Reading the interface between a minibinder and a YlxR family protein

The target is a YlxR family protein from Armatimonadota, possibly a single domain of it: MARLRTCVGCGQRLQQDDLLRIKCVEDRPQIVGARTSLPGRSAYVCPSEGCVRAAGKGRRLQRTLRREFKRGDVEGLIEELLCKLR

The starting binder is a helical miniprotein of 70 residues: SRRERLRAFLRAARRVLVEEMGFIPEFAAASVRRYVRRGGATDFDQAWDYYRRNNPRLAEMVRRRFEAEQ

This is the structural model for those sequences.
Amino acid sequence: MARLRTCVGCGQRLQQDDLLRIKCVEDRPQIVGARTSLPGRSAYVCPSEGCVRAAGKGRRLQRTLRREFKRGDVEGLIEELLCKLR
Amino acid sequence: SRRERLRAFLRAARRVLVEEMGFIPEFAAASVRRYVRRGGATDFDQAWDYYRRNNPRLAEMVRRRFEAEQ
């Protein structure tokens, strides 16, 4: 059975491997690989510009990861993700 | 033909991911390839069965799109 995860952008449930995976690494939200061994919670986002931008709005990443982040670090992650989708 | 039907199903899957879920096309294609590889799909029935078992909601969206395109 495939592992389904909820996209923090649109709320759809999709296979984990179809989603971008984000974790708190060194007190910053960072994209990680599918096979990371890092402990802690993950946030998942569709590989979609709309969902990536939505993930940076409000406190969605902070709530999901249960961590506080500097606004610039969230914005930096979003920019990095948008670059990767091009 | 059986191959033609499979290709039409996979095309519908890519279109659902891009058009309804907003995936960048390269990622939609990768998702479909992953489903085919993991399901071992050589025909429509195998592909449908793997999609249905792994994500029933997505599978139904793809099925509806596939039928609308026939």
């Amino acid at each position: 059975m495939a592992r389904l995860r909820t996209c923090v952008g649109c709320g759809q449930r999709l296979q984990q491997d179809d989603l971008l995976r984000i974790k708190c690494v060194e007190d910053r939200p960072q994209i990680v690989g599918a096979r990371t061994s890092l402990p802690g919670r993950s946030a998942y986002v569709c590989p979609s510009e709309g969902c990536v931008r939505a993930a940076g709005k409000g406190r969605r990443l902070q709530r999901t990861l249960r961590r506080e982040f500097k606004r610039g670090d969230v914005e930096g992650l979003i920019e990095e993700l948008l670059c990767k989708l091009r | 033909s059986r191959r033609e039907r499979l290709r039409a199903f996979l095309r519908a899957a890519r279109r659902v991911l891009v058009e309804e879920m907003g995936f960048i096309p390269e990622f939609a294609a990768a998702s479909v390839r992953r489903y085919v590889r993991r399901g071992g799909a050589t025909d429509f029935d195998q592909a449908w069965d793997y999609y249905r078992r792994n994500n029933p909601r997505l599978a139904e969206m793809v099925r509806r799109r596939f039928e609308a395109e026939q």

The site on the target includes a strand segment from Gln12 to Gln15, with Leu4 nearby, and the acidic helical pair Asp17 and Asp18. It extends across a loop carrying Cys46, Pro47 and Ser48 to Leu85 on a helix. All structures and binding effects here come from computation rather than measurement.

Each step mutates the template, meaning the best design so far, and is compared with it. Mutations always belong to the binder. The first template is the starting sequence.

Problem: What happens with Ser31→Lys + Asn54→Ile, in the binder's second and third helices?

Solution: The variant is predicted to bind far more weakly, and it cannot be placed reliably on the target. In the template, Ser31 hydrogen-bonds to target Asp18 and Asn54 rests against target Ala2. Lysine complements the aspartate's charge but may be too long for a serine's place, while isoleucine removes a polar amide. Either could be responsible.

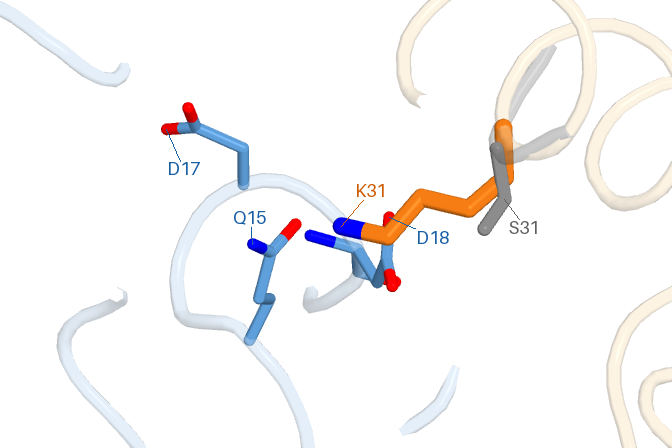
Ser31→Lys is laid onto the template's pose near target Gln15, Asp17 and Asp18, with the old side chain gray, the new one orange and target residues blue. Only one of the repeated predictions is pictured each time, with dashes for its possible hydrogen bonds; the text counts only contacts that most of the models share.

Problem: How does Phe27→Ile + Asn54→Gln compare with the template?

Solution: It ranks much lower, with no dependable bound arrangement. Phe27, in the second helix, lies against target Pro47 and Leu85. Isoleucine is still hydrophobic but lacks the flat face that suits a proline ring. Glutamine also lengthens the side chain beside target Ala2, so we cannot blame the lost ring alone.

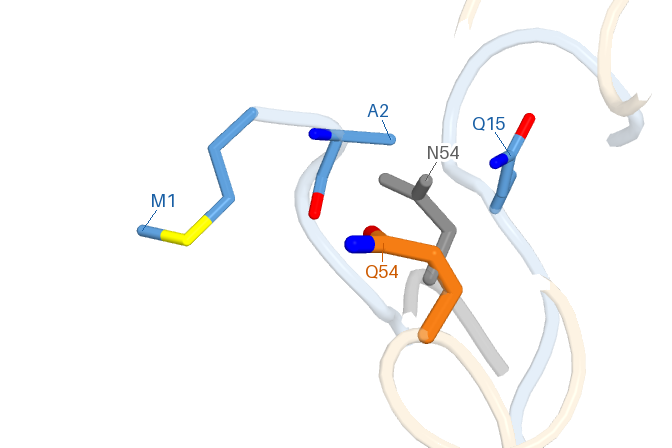
Asn54→Gln is shown with target Met1, Ala2 and Gln15.

Problem: What about Ser31→Lys + Asn55→Trp?

Solution: Predicted affinity decreases sharply, and the binding mode becomes uncertain. Asn55, in the loop after the third helix, touches target Leu4 and hydrogen-bonds to the backbone of target Arg13. A bulky indole is unlikely to reproduce that geometry, and the serine that bonds to target Asp18 is gone too.

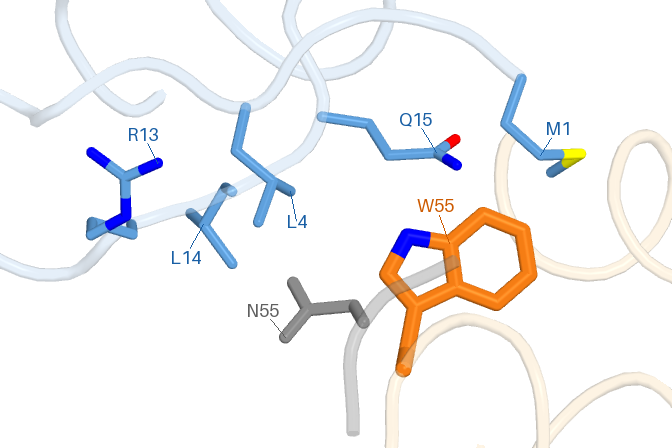
Asn55→Trp appears with target Met1, Leu4, Arg13, Leu14 and Gln15.

Problem: How does the design respond to Gly22→Arg + Ser31→Asp?

Solution: The pair is predicted to weaken binding greatly, leaving no trustworthy complex. Gly22, in the loop after the first helix, only grazes target Pro47 and Ser48, but glycine permits backbone turns that other residues resist. Aspartate at position 31 would also put a negative charge beside target Asp18. Both explanations are plausible.

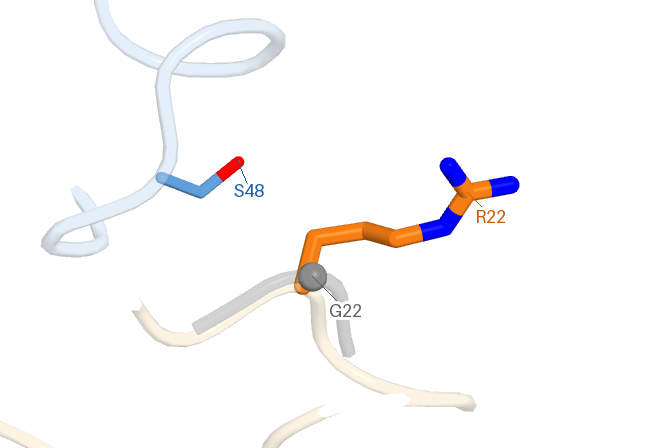
Gly22→Arg is overlaid on the template's pose beside target Ser48.

Problem: What do you expect from Ser31→Thr + Asn55→Leu?

Solution: This variant ranks far lower and finds no convincing placement. Threonine keeps a hydroxyl for target Asp18 but adds a branch. Leucine is close to asparagine in size and could suit target Leu4, yet its side chain cannot hydrogen-bond to the backbone of target Arg13. Their separate costs are unknown.

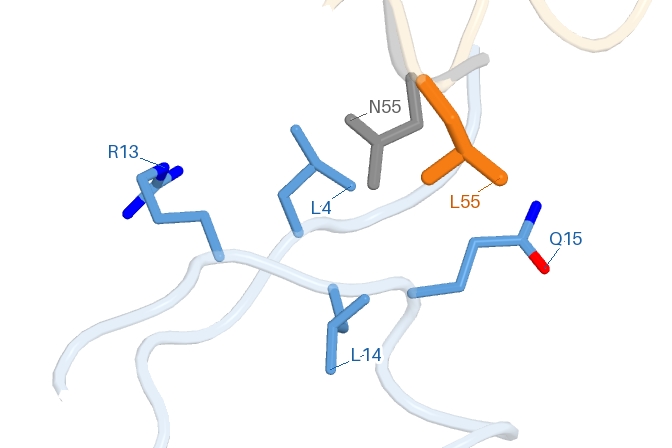
Asn55→Leu is overlaid on the template's pose among target Leu4, Arg13, Leu14 and Gln15.

Problem: What does Gly22→Asp do by itself?

Solution: It is predicted to weaken binding severely, and the docked geometry becomes unreliable. Here a single mutation is responsible, although the glycine only brushes target Pro47 and Ser48. We can infer that the loop needs glycine's backbone freedom, or has little room for a side chain.

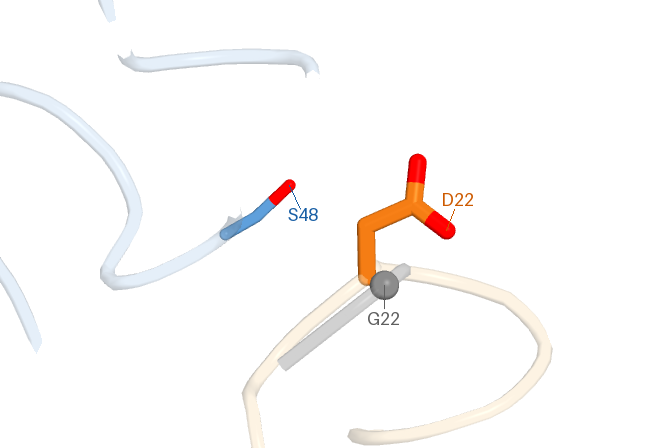
Gly22→Asp is placed on the template's pose next to target Ser48.

Problem: And Asn55→Phe by itself?

Solution: Predicted affinity falls steeply, with no well-defined complex. Phenylalanine offers hydrophobic surface to target Leu4, but it is larger than asparagine and has no polar group for the backbone of target Arg13. This isolated change suggests that position 55 needs a compact hydrogen-bonding side chain.

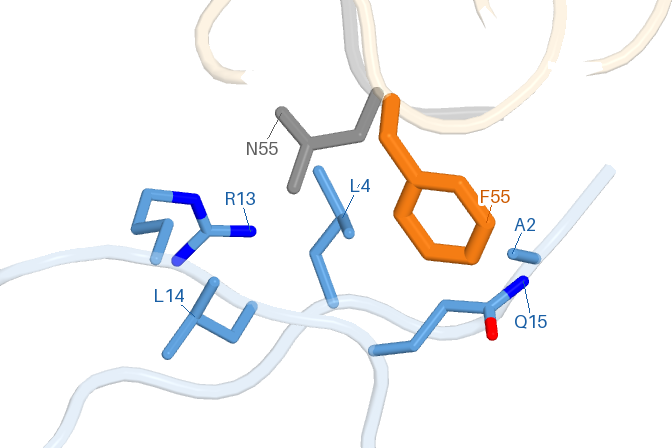
Asn55→Phe is placed on the template's pose near target Ala2, Leu4, Arg13, Leu14 and Gln15.

Problem: Where does Phe23→Ala + Ile24→Met rank?

Solution: It ranks far below the template, and its position on the target is unresolved. Loop residue Phe23 nestles against target Leu14, Asp18, Cys46 and Pro47, a surface alanine is too small to cover. Ile24 touches target Leu85 and makes a main-chain hydrogen bond with Pro47. Methionine could keep that bond in principle, so the missing ring is the likelier cause, though it is not isolated.

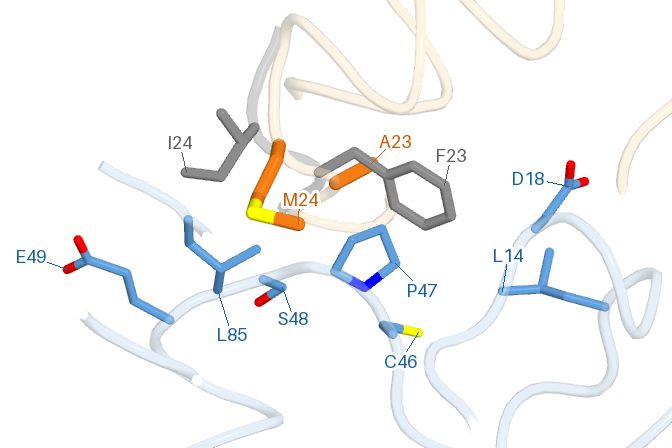
Phe23→Ala + Ile24→Met is overlaid on the template's pose, with target residues including Leu14, Cys46, Pro47 and Leu85.

Problem: What follows from Arg34→Gln + Arg57→Asn?

Solution: The variant is predicted to bind much more weakly, and no reliable complex emerges. Arg34, in the second helix, forms a salt bridge with target Asp18, lies along Asp17 and hydrogen-bonds to its backbone. Glutamine has neither the charge nor the reach. Arg57, in the fourth helix, only skims target Gln12, so position 34 is the stronger suspect.

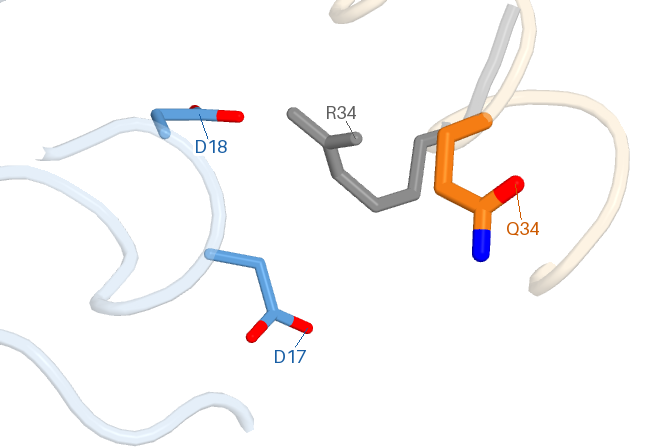
Arg34→Gln is set on the template's pose facing target Asp17 and Asp18.

Problem: How does Tyr50→Ser + Arg57→Phe fare?

Solution: Predicted affinity decreases greatly, and the binder has no secure placement. Tyr50, in the third helix, makes only glancing contact with target Gln15, as Arg57 does with target Gln12. These contacts do not explain so large a loss. Removing the tyrosine ring may disturb the binder's own packing.

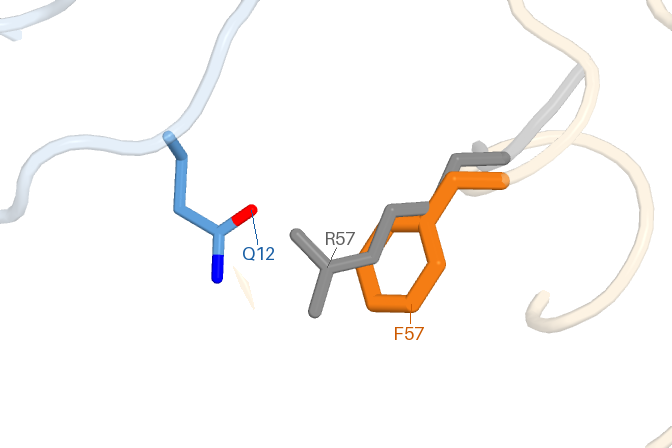
Arg57→Phe is set on the template's pose near target Gln12.

Problem: What is the effect of Phe27→Tyr?

Solution: The variant is predicted to bind more tightly and becomes the template. Tyrosine lies against target Pro47 and Leu85 just as phenylalanine does, so the contacts do not account for the gain. Perhaps the hydroxyl suits a partly exposed edge while the ring preserves the packing.

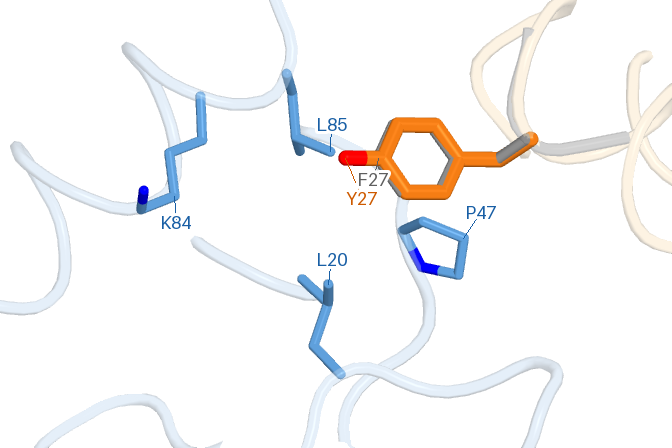
Phe27→Tyr is shown with target Leu20, Pro47, Lys84 and Leu85.

Problem: What happens when we make Phe23→Tyr + Tyr35→Leu?

Solution: The design ranks much lower. Tyr23 keeps the contacts with target Cys46 and Pro47 but loses those with Leu14 and Asp18. In the second helix, Tyr35 rests on target Gln15, whereas leucine makes no lasting contact. Binder Tyr50 gains a hydrogen bond to Gln15, while binder Asn55 slips off target Leu4. The added hydroxyl may fit poorly at position 23, but the leucine could matter as much.

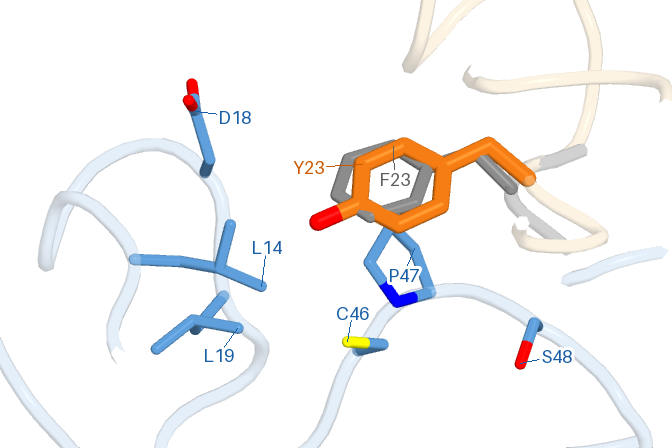
Phe23→Tyr appears with target residues including Leu14, Asp18, Cys46 and Pro47.

Problem: How does Gly22→Glu behave on this template?

Solution: It is predicted to weaken binding drastically, with no credible docking. The backbone of Gly22 now hydrogen-bonds to target Ser48, and a side chain may distort the turn that presents it. Arginine, aspartate and glutamate have all appeared in much lower-ranked variants, which fits a need for glycine, though no small neutral residue is tested.

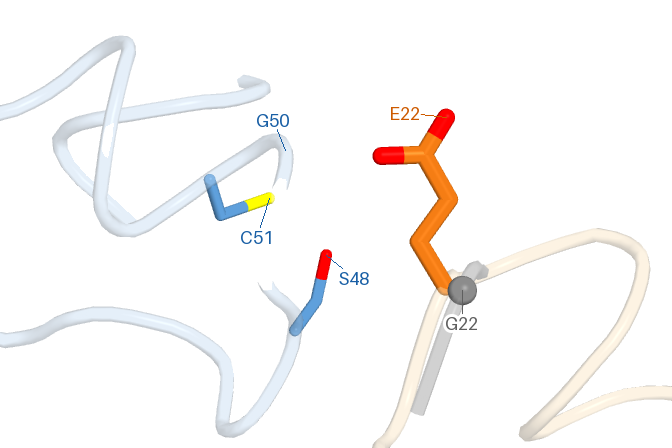
Gly22→Glu is laid onto the template's pose near target Ser48, Gly50 and Cys51.

Problem: What do you predict for Ile24→Val + Met61→Arg?

Solution: Predicted affinity increases, and both mutations are carried forward. Valine, branched like isoleucine but smaller, preserves the main-chain bond to target Pro47 and the contact with Leu85. In the fourth helix, Met61 has no persistent target contact, while arginine just reaches target Gln12. The contacts change too little to credit either mutation.

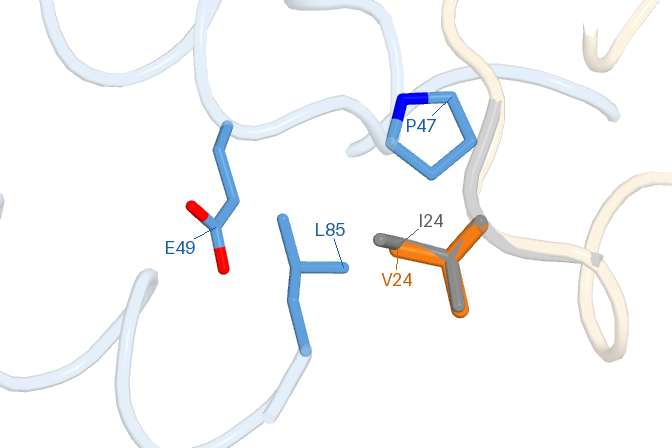
Ile24→Val is shown with target Pro47, Glu49 and Leu85.

Problem: How does Asn54→Lys + Asn55→Tyr compare?

Solution: The variant is predicted to bind far more weakly, and the binder shifts on the target. Asn54 lightly touches target Met1, Ala2, Leu4 and Gln15, while lysine grazes only Leu4. Tyr55 merely brushes target Arg13 and Leu14, losing the backbone hydrogen bond and the packing against Leu4. This agrees with the other replacements of Asn55, although lysine may contribute.

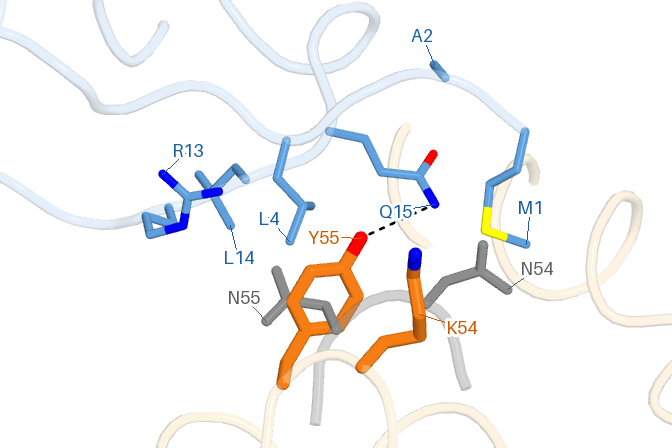
Asn54→Lys + Asn55→Tyr appears with target Met1, Ala2, Leu4, Arg13, Leu14 and Gln15.

Problem: What results from Tyr35→His + Arg57→Lys?

Solution: The pair is predicted to strengthen binding and joins the template. In the preceding design, Tyr35 both touches and hydrogen-bonds to target Gln15, and histidine does the same with a smaller polar ring. Neither arginine nor lysine at position 57 holds a lasting target contact. With the contacts unchanged, the source of the gain is unclear.

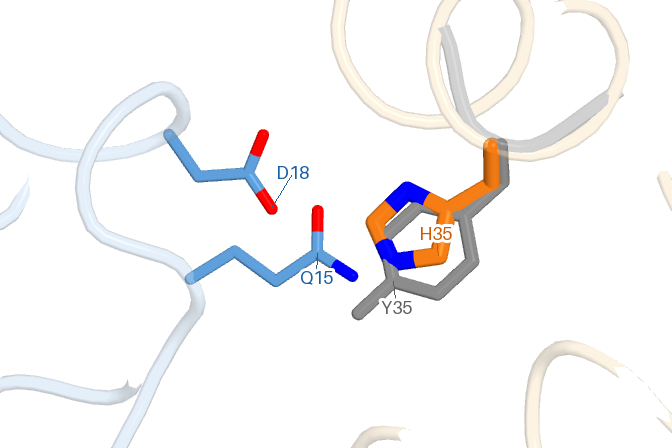
Tyr35→His is shown with target Gln15 and Asp18.

Problem: What about Gly39→Ala + Glu67→Arg, in the second and fourth helices?

Solution: The variant ranks higher, and both mutations are kept. Neither position engages the target consistently, before or after. Elsewhere, binder His35 leaves target Gln15 to touch and hydrogen-bond to Asp18, and binder Ser31 settles against Asp18 too. Alanine may steady the helix, and arginine makes the binder more positive, which could suit the acidic patch. Either effect would be indirect.

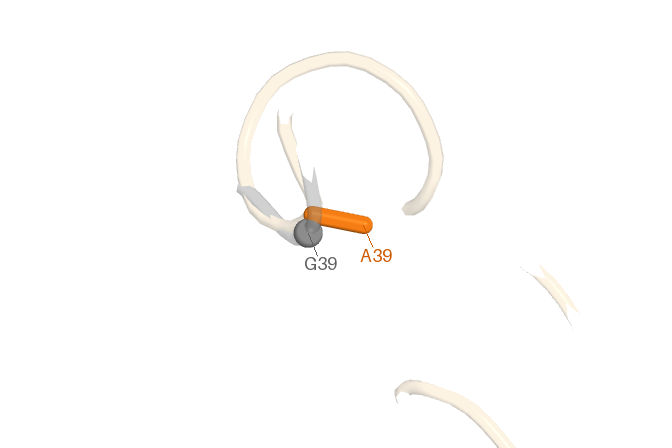
Gly39→Ala is shown with no target residue close enough to draw.

Problem: What is the effect of Val24→Thr + Arg34→Tyr?

Solution: Predicted affinity decreases markedly, and the complex cannot be modelled with confidence. Threonine resembles valine in shape but brings a hydroxyl toward hydrophobic target Leu85. Tyrosine cannot replace the arginine's salt bridge to target Asp18 and may lose its hold on Asp17. Both changes plausibly cost something, and the template stays.

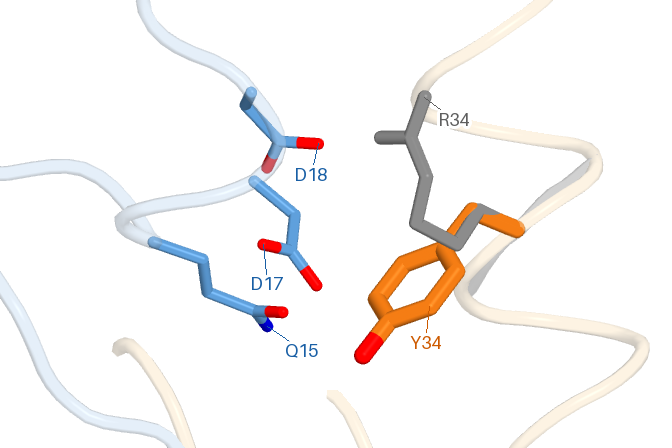
Arg34→Tyr is laid onto the template's pose near target Gln15, Asp17 and Asp18.

The best design overall carries Ile24→Val + Phe27→Tyr + Tyr35→His + Gly39→Ala + Arg57→Lys + Met61→Arg + Glu67→Arg. It ranks far higher than the start, and its interface is predicted with confidence.

Its sequence is: SRRERLRAFLRAARRVLVEEMGFVPEYAAASVRRHVRRAGATDFDQAWDYYRRNNPKLAERVRRRFRAEQ

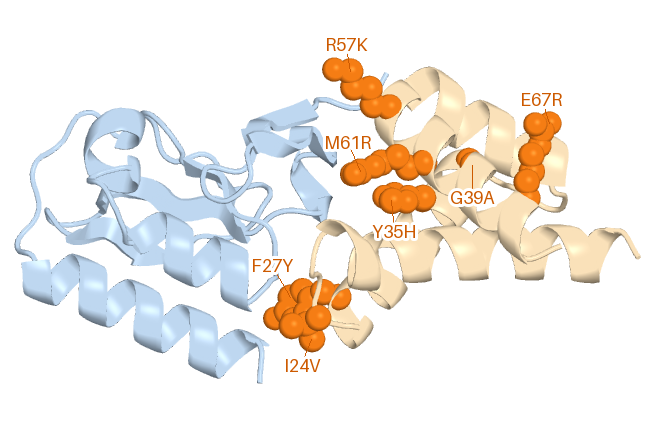
The final complex shows the target in pale blue, the binder in pale orange and side chains that differ from the start as orange spheres.

What does this target want from a binder? Around target Leu14, Cys46, Pro47 and Leu85, the predictions favor close hydrophobic packing from binder Met21, Phe23, a branched nonpolar residue such as Val24, and an aromatic ring at position 27, preferably tyrosine. They favor glycine at position 22, in a loop whose backbone hydrogen-bonds to target Pro47 and Ser48.

At the target's acidic pair, the favored design offers positive charge and hydrogen bonds. Binder Arg34 bridges to Asp18 and Arg38 to Asp17, while small Ser31 and the polar ring of His35 bond to Asp18. Binder Tyr50 reaches target Gln15, and the compact amides Asn54 and Asn55 meet the target backbone at Ala2 and Arg13.

The clearest things to avoid are acidic side chains at position 22 and a bulky hydrophobic one at position 55. Replacing Phe23, Ser31, Arg34, Tyr50 or Asn54 also looks risky, though that evidence comes only from paired mutations. Overall, the predictions favor keeping these anchors, making conservative changes beside them and adjusting the helices away from the interface.